How can a binder grip a surface where oily patches lie among charges of both signs? This site on a BON domain-containing protein offers leucines, valine and aromatic rings, interspersed with arginines and acids. Covering the nonpolar parts risks stripping water from the charged ones.

Target sequence: MPFSLRTAVLAATLLPIFTPAFADPVQDARLEGALQTALSLNRMLDSFRIKVEVDGKQARLSGEVENEVERQLAEDVARATRGIEQVENLLQLNAQLVERPQELRAYAQRLEDVTLAAVIRARLLWSRTTEKAPIEVQSSEGVVTLRGKVDSAEAKELAGVVARTTDGVYLVNNLVSLDTAAMAKARETPAGAPIGPQPSDSWIIDKIQSSYRFSRNLDGLNLKVASEAGMVRLSGEVVSAEQKTIAVEIARQIIGVRGVDADLLKVATKVEG

Starting binder, a two-helix minibinder of 72 residues: RRRRRRRSRRRFRRFRRRHRRIFRLKEELRDEIKDLREYMKESGSGSPEAQEILRELEEALKAFEEYEEFVQ

A model of the two together, with the target as the first chain:
Amino acid sequence: MPFSLRTAVLAATLLPIFTPAFADPVQDARLEGALQTALSLNRMLDSFRIKVEVDGKQARLSGEVENEVERQLAEDVARATRGIEQVENLLQLNAQLVERPQELRAYAQRLEDVTLAAVIRARLLWSRTTEKAPIEVQSSEGVVTLRGKVDSAEAKELAGVVARTTDGVYLVNNLVSLDTAAMAKARETPAGAPIGPQPSDSWIIDKIQSSYRFSRNLDGLNLKVASEAGMVRLSGEVVSAEQKTIAVEIARQIIGVRGVDADLLKVATKVEG
Amino acid sequence: RRRRRRRSRRRFRRFRRRHRRIFRLKEELRDEIKDLREYMKESGSGSPEAQEILRELEEALKAFEEYEEFVQ
């Protein structure tokens, strides 16, 4: 005996009433990044510029591929992504696409861009200010674009700093917008929990040192880092006041850091050159 | 001849810069994975956000290893 029509209608009406599923922009951004990574790393699809948009549990694919097999493969990849329930496949067929001699260079560029975006997304996780912010990160030839709506100007600014100081980033296009209503609500609610408990001082030191090693602005400097209960002390030499500012800002933004003392970080006096 | 040497030198420098950039990015990726794993191990917890990011980074590292194998 089939399930009654009234019961089916009730289930459908309850879902829209009790689940604002499309109201989770952080998960949408995360799913979009994961799907973009999967498509860009698939060797059958890596030659194509497939654009991905995620809204709730629906993925939309657009761009061009060569044939129906590739179009279906892209859809299969999207459906295999955990959290995607529906796929709108808008890919167009163009048999005249892409000369294969450049395939390896195009793949390498996409691998670099996808990886850079993923690293920046991971680094946004490391700050209390940005860990819950629904920020989309994309990279094209080292030009990073940040998008999203956030509830604080500090989150927008910090996301720009994280991207700008990541090794491999040439330019940051910070298109993150401020959500005035969310800002008002955020002032009423304490900041969300971090990704976990306070990290150890040894972890903080290692993370700061790693961040300095991979910063294009600080590469080659021998900076010393100490931390006690999240209070970081920097020492050594930098070449310019700008480098000192960057070093302090990088350290300040690492999760668990409660303050940064750079009084012992000296700007070297240039001996004539 | 001079034009040919200049063109060859520019191609060699672009190849070397790209190889160096790929290597540094892979090292940066490894460090992010290491730091995230150590944090989750020390804390005894991994938020769903952290676990998803870790999986994405691990996917990228695997792709780098395959790419390097292919080009060698």

All structures and verdicts on binding here come from computation, and none from experiment.

Problem: In the binder's first helix, Leu29 touches target Thr115 and Glu42 hydrogen-bonds to target Ser200. In its second, Glu49 rests against target Arg30. What does L29K/E42F/E49K do?

Solution: It scores far below the start. The binder shifts: Lys29 keeps Thr115, Phe42 meets target prolines, and Lys49 moves to target Leu125 and Ala133. Reversing a charge beside Arg30 may contribute, though no swap is isolated.

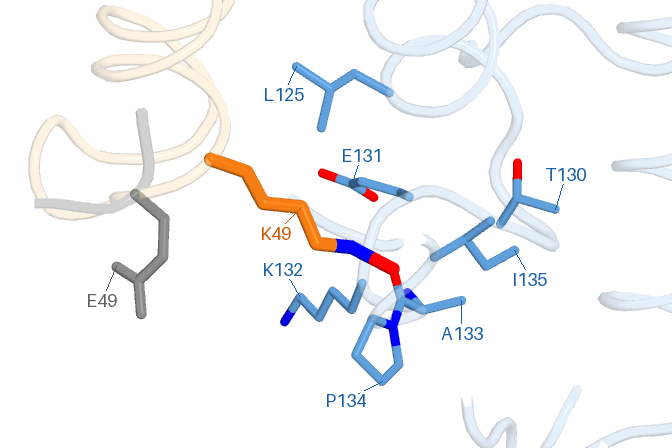
E49K near target Leu125, Glu131 and Ala133, with the old side chain gray, the new one orange and target residues blue. Only one of the repeated predictions is pictured each time, with dashes for its possible hydrogen bonds; the text goes by what most predictions agree on, which may be fewer bonds.

Problem: Binder Glu27 and Glu28 lie against target Phe214, and Glu28 also reaches Val119 and Arg123. Binder Ser47, in the loop, grazes target Ile195. How does E27V/E28D/S47G fare?

Solution: This mutant ranks far worse. In a shifted pose, Val27 leaves Phe214, Asp28 retains only that ring, and Gly47 has no steady partner. Thinner coverage of the nonpolar patch may be partly responsible.

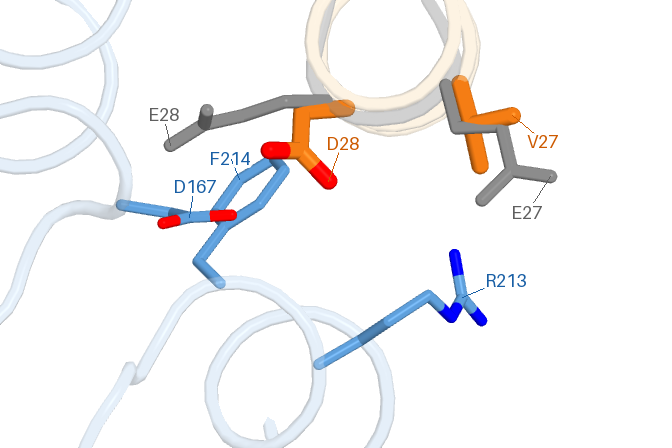
E27V/E28D with target Asp167, Arg213 and Phe214.

Problem: Binder Arg21 forms a salt bridge with target Glu112, as binder Asp35 does with target Lys207. What follows from R21E/D35S?

Solution: The pair is predicted to be tolerated, and the start stays in place. Both bridges vanish, but Ser35 still touches Lys207 and keeps a backbone hydrogen bond to target Trp203. Perhaps water competes well for these charges, making the bridges dispensable.

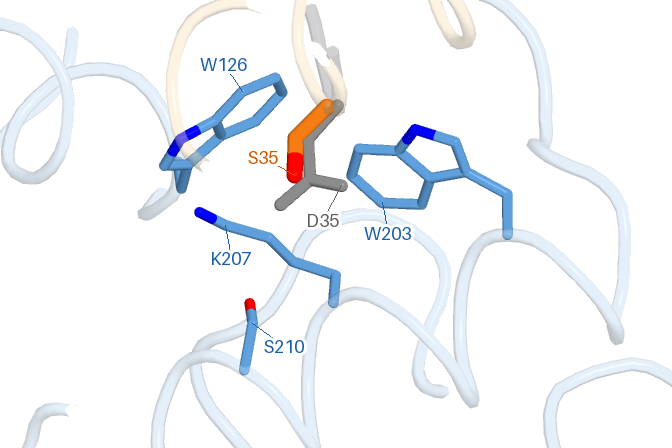
D35S with target Trp203, Lys207 and Ser210.

Problem: Binder Arg18 bonds to target Gln109 and Glu112, binder Asp31 to target Ser210 and Arg213, and binder Leu57 covers target Ala118, Val119 and Ala122. Where does R18Q/D31A/L57A land?

Solution: It scores level with the start and is not kept. Gln18 finds target Arg105's backbone, Ala31 retains contact with Phe214, and Ala57 only brushes Ala118. The pose shifts, and new packing by binder Phe15 and Ile22 may offset the losses.

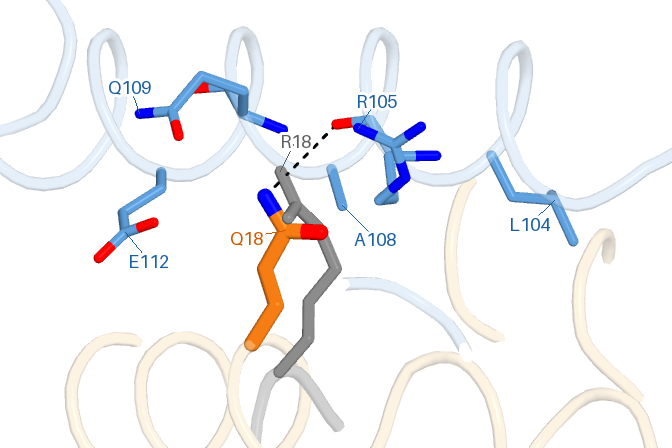
R18Q with target Arg105, Ala108, Gln109 and Glu112.

Problem: Binder Ile22 leans on target Glu112, and binder Leu29 on target Thr115. What happens with I22G/L29F?

Solution: The mutant falls far behind in the prediction. No reliable pose emerges, so contacts cannot explain it. Glycine might weaken the helix, or phenylalanine might crowd the interface.

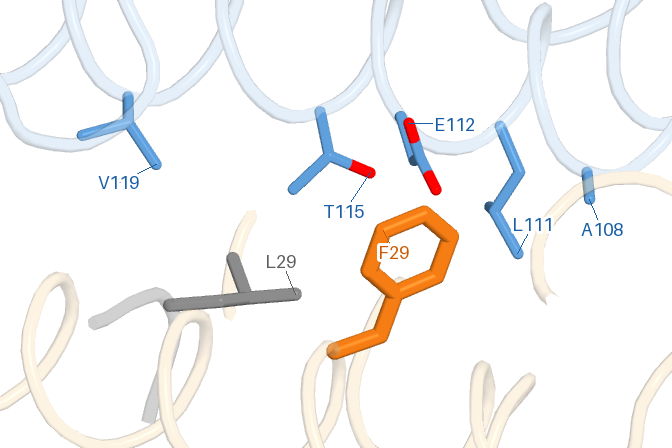
L29F with target Leu111, Thr115 and Val119.

Problem: Binder Glu42 hydrogen-bonds to target Ser200, while binder Glu59 skims target Thr37 and Leu41. How does E42N/E59D compare?

Solution: It ranks worse than the start. Neither shorter side chain holds a steady contact, and the binder shifts. Lost reach is one possibility, and both new residues also suit helices less well than glutamate.

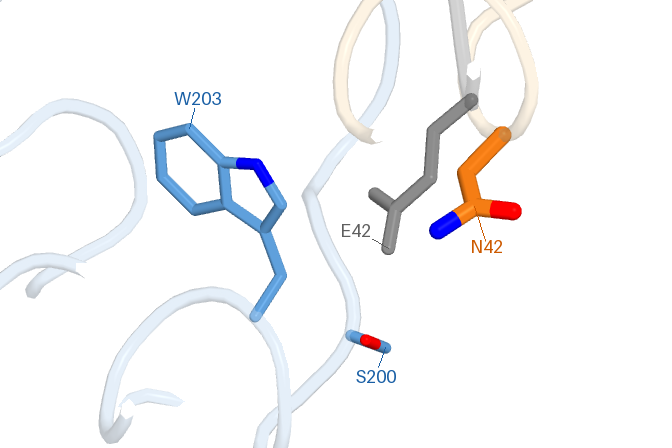
E42N with target Ser200 and Trp203.

Problem: Binder Leu25 contacts target Glu112, Thr115 and Leu116, binder Glu42 bonds to target Ser200, and binder Phe64 covers target Leu111 and Thr115. What about L25R/E42I/F64M?

Solution: The ranking hardly moves, so the start remains. Arg25 keeps Thr115 and bonds to target Asp167's backbone, Ile42 meets target Pro197 and Pro199, and Met64 keeps Leu111. Packing can apparently stand in for the Ser200 bond.

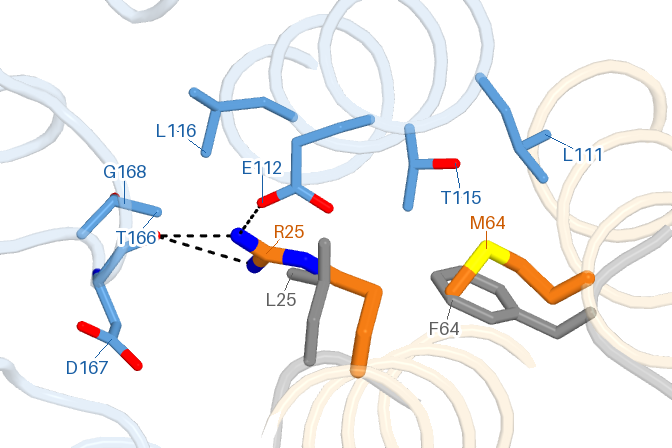
L25R/F64M with target Leu111, Thr115, Leu116 and Asp167.

Problem: Binder Glu28 pairs with target Arg123 and touches Val119 and Phe214, but sits near the like-charged Asp167. Binder Ala50 grazes target Leu125. What does E28A/A50G bring?

Solution: It ties with the start and is set aside. Ala28 touches only Phe214, and Gly50 still grazes Leu125. Relief from repulsion may balance the lost salt bridge and packing.

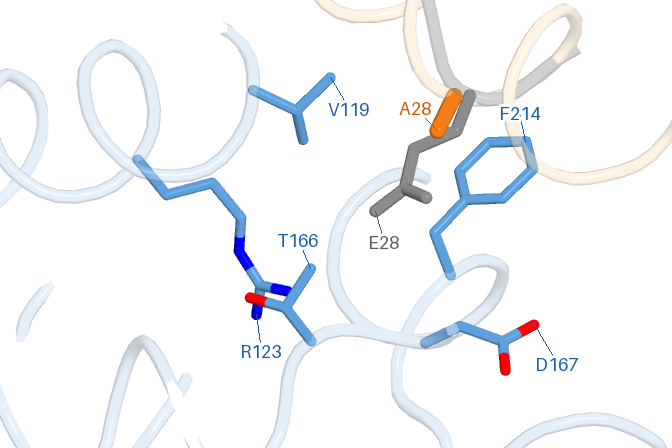
E28A with target Val119, Arg123, Asp167 and Phe214.

Problem: Binder Asp35 pairs with target Lys207, and binder Ala50 makes slight contact with target Leu125. How does D35S/A50R perform?

Solution: It scores above the start and becomes the best design so far. Ser35 gives up its salt bridge, while Arg50 bonds to Leu125's backbone and pairs with target Glu131. Since D35S appeared earlier in a neutral mutant, the long arginine is the likelier source of the gain.

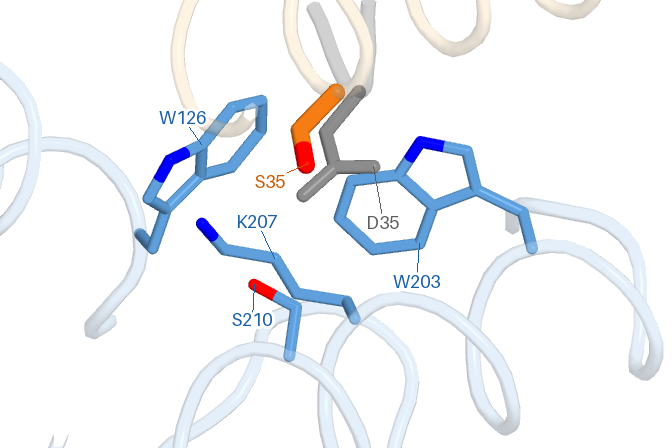
D35S with target Trp126, Trp203 and Lys207.

Problem: Binder Leu25 touches target Glu112 and Thr115, while binder Tyr67 spans target Leu104, Tyr107, Ala108 and Leu111. What is the effect of L25Y/Y67L?

Solution: The pair is predicted to be very damaging relative to the best design so far. The binder docks differently, with Tyr25 at target Val119 and Phe214, and Leu67 off Leu104 and Ala108. A rigid ring at 25 may fit worse than flexible arginine did, or 67 may need its ring.

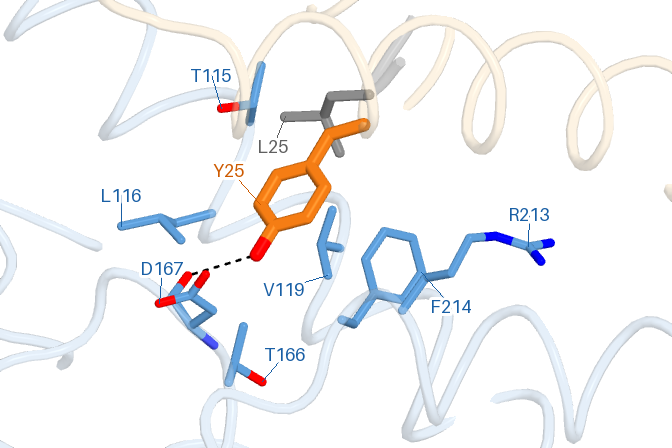
L25Y with target Thr115, Val119, Asp167 and Phe214.

Problem: Binder Glu49 now forms a salt bridge with target Arg30. Binder Glu56 pairs with target Arg121 and touches Ala34 and Thr37. What comes of E49V/E56H?

Solution: It ranks far worse, with no trustworthy pose from which to read contacts. Removing two acids that face arginines plausibly unmoors the second helix.

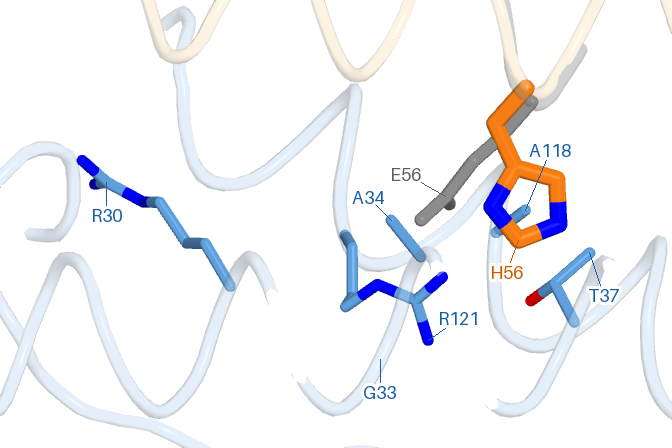
E56H with target Arg30, Thr37 and Arg121.

Problem: Binder Phe15 has no steady partner, binder Glu49 pairs with target Arg30, and binder Arg55 lies near target Arg82. How does F15Y/E49R/R55D rank?

Solution: It comes out behind in the prediction. Tyr15 and Asp55 hold no steady contacts, and the shifted pose puts Arg49 near target Arg121, which should repel it. Every mutant replacing Glu49 has lost ground, suggesting that the acid matters, though it never changes alone.

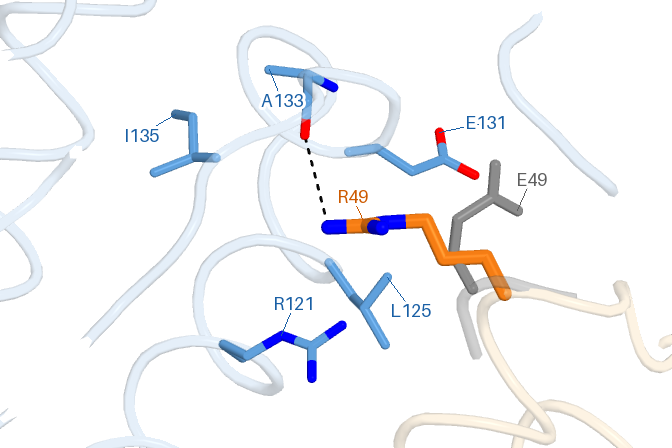
E49R with target Arg121, Glu131 and Ala133.

Problem: Binder Glu28 sits among target Val119, Arg123, Phe214 and Asp167. Binder Asp31 bonds to target Ser210 and Arg213, and binder Phe70 touches target Leu104. What does E28M/D31A/F70Y give?

Solution: The trio is predicted to be advantageous and is carried forward with D35S/A50R. Met28 nestles against Val119, Thr166, Asp167 and Phe214, Ala31 touches Phe214, and Tyr70 keeps Leu104. Methionine plausibly removes the repulsion while filling space that alanine could not, although the swaps share the credit.

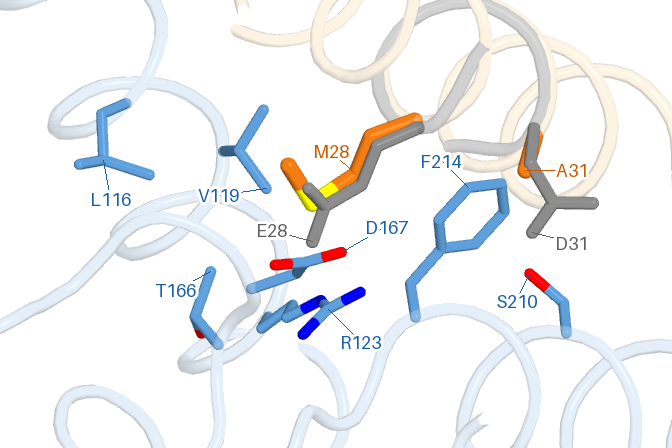
E28M/D31A with target Val119, Thr166, Asp167 and Phe214.

Problem: Binder Arg7 has no steady partner, binder Glu38 lies near target Asp206, and binder Ser43 touches target Pro197. What happens with R7W/E38S/S43M?

Solution: It scores on a par with the best design so far and is not adopted. Trp7 stays unengaged, Ser38 hydrogen-bonds to target Trp203, and Met43 extends along Pro197 to Pro199. Loss of the bridge between binder Glu49 and target Arg30 may cancel these gains.

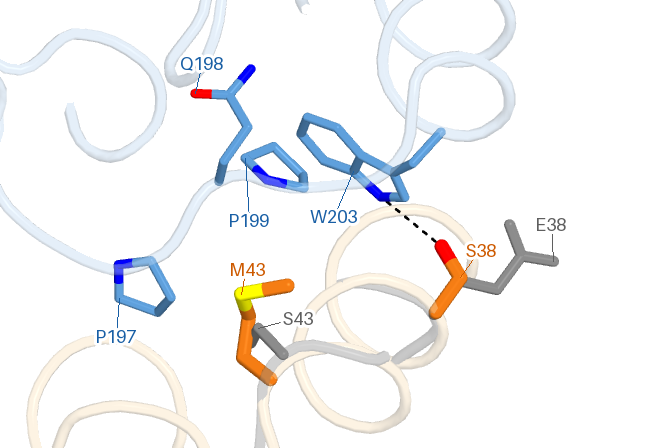
E38S/S43M with target Pro197, Gln198, Pro199 and Trp203.

Problem: Binder Arg24 pairs with target Asp167 and Asp219. Binder Tyr39 touches target Trp126, Pro199, Trp203 and Ile255, and bonds to Pro197's backbone. Where does R24N/Y39V stand?

Solution: It scores below the best design so far. Asn24 loses both salt bridges, and Val39 keeps only the tryptophans. Either side chain may be too short to reach its former partners.

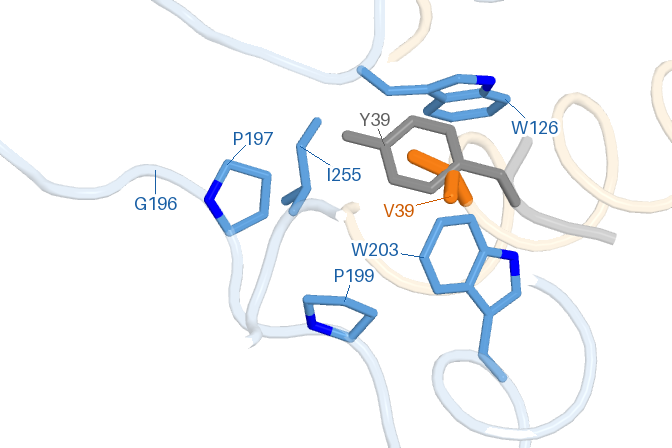
Y39V with target Trp126, Pro199, Trp203 and Ile255.

Problem: Binder Arg18 bonds to target Gln109 and Glu112, binder Ala60 grazes target Leu41, Leu111 and Thr115, and binder Tyr67 covers target Leu104, Tyr107 and Ala108. What about R18Q/A60I/Y67F?

Solution: The prediction is essentially unchanged, and the mutant is not kept. Gln18 loses those bonds, Ile60 reaches target Thr37, Val114 and Thr115, and Phe67 preserves the ring's contacts. Added packing may offset lost polar bonds, and the tyrosine hydroxyl seems dispensable.

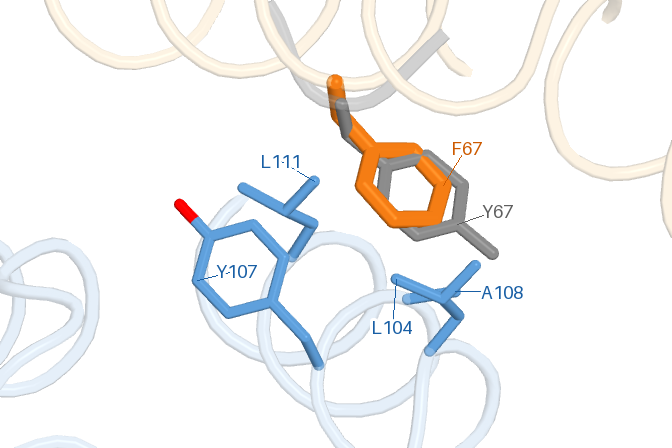
Y67F with target Leu104, Tyr107, Ala108 and Leu111.

The best design overall carries E28M/D31A/D35S/A50R/F70Y. It ranks far better than the start, with a confidently predicted interface.

Final sequence: RRRRRRRSRRRFRRFRRRHRRIFRLKEMLRAEIKSLREYMKESGSGSPERQEILRELEEALKAFEEYEEYVQ

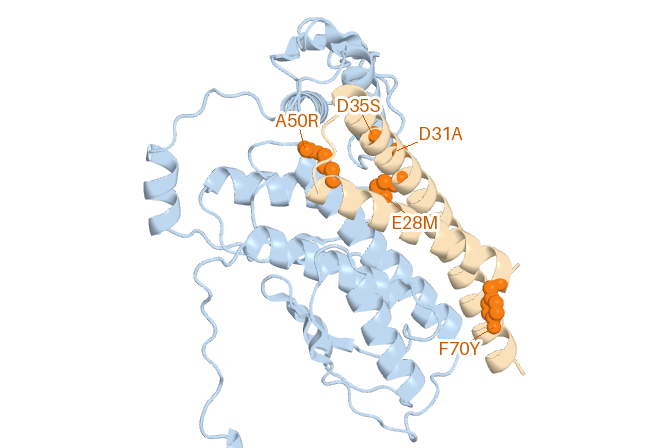
The final complex, with the target pale blue, the binder pale orange and side chains that differ from the start as orange spheres.

The predictions favor a long, uncharged side chain at binder position 28, against target Val119 and Phe214, with small residues sufficing at 31 and 35. They also favor aromatic rings at binder 39, beside target Trp126 and Trp203, and at 67, beside target Leu104 and Tyr107. The preferred charges are binder Arg24 facing target Asp167 and Asp219, Arg50 facing Glu131, and glutamates at 49 and 56 facing Arg30 and Arg121.

The bridges from binder 18, 21, 31 and 35 appear optional. Judging from combined swaps, the predictions argue against positive charge at 49, shortening 24 and 39, glycine at 22, and bulky rings at 25 or 29.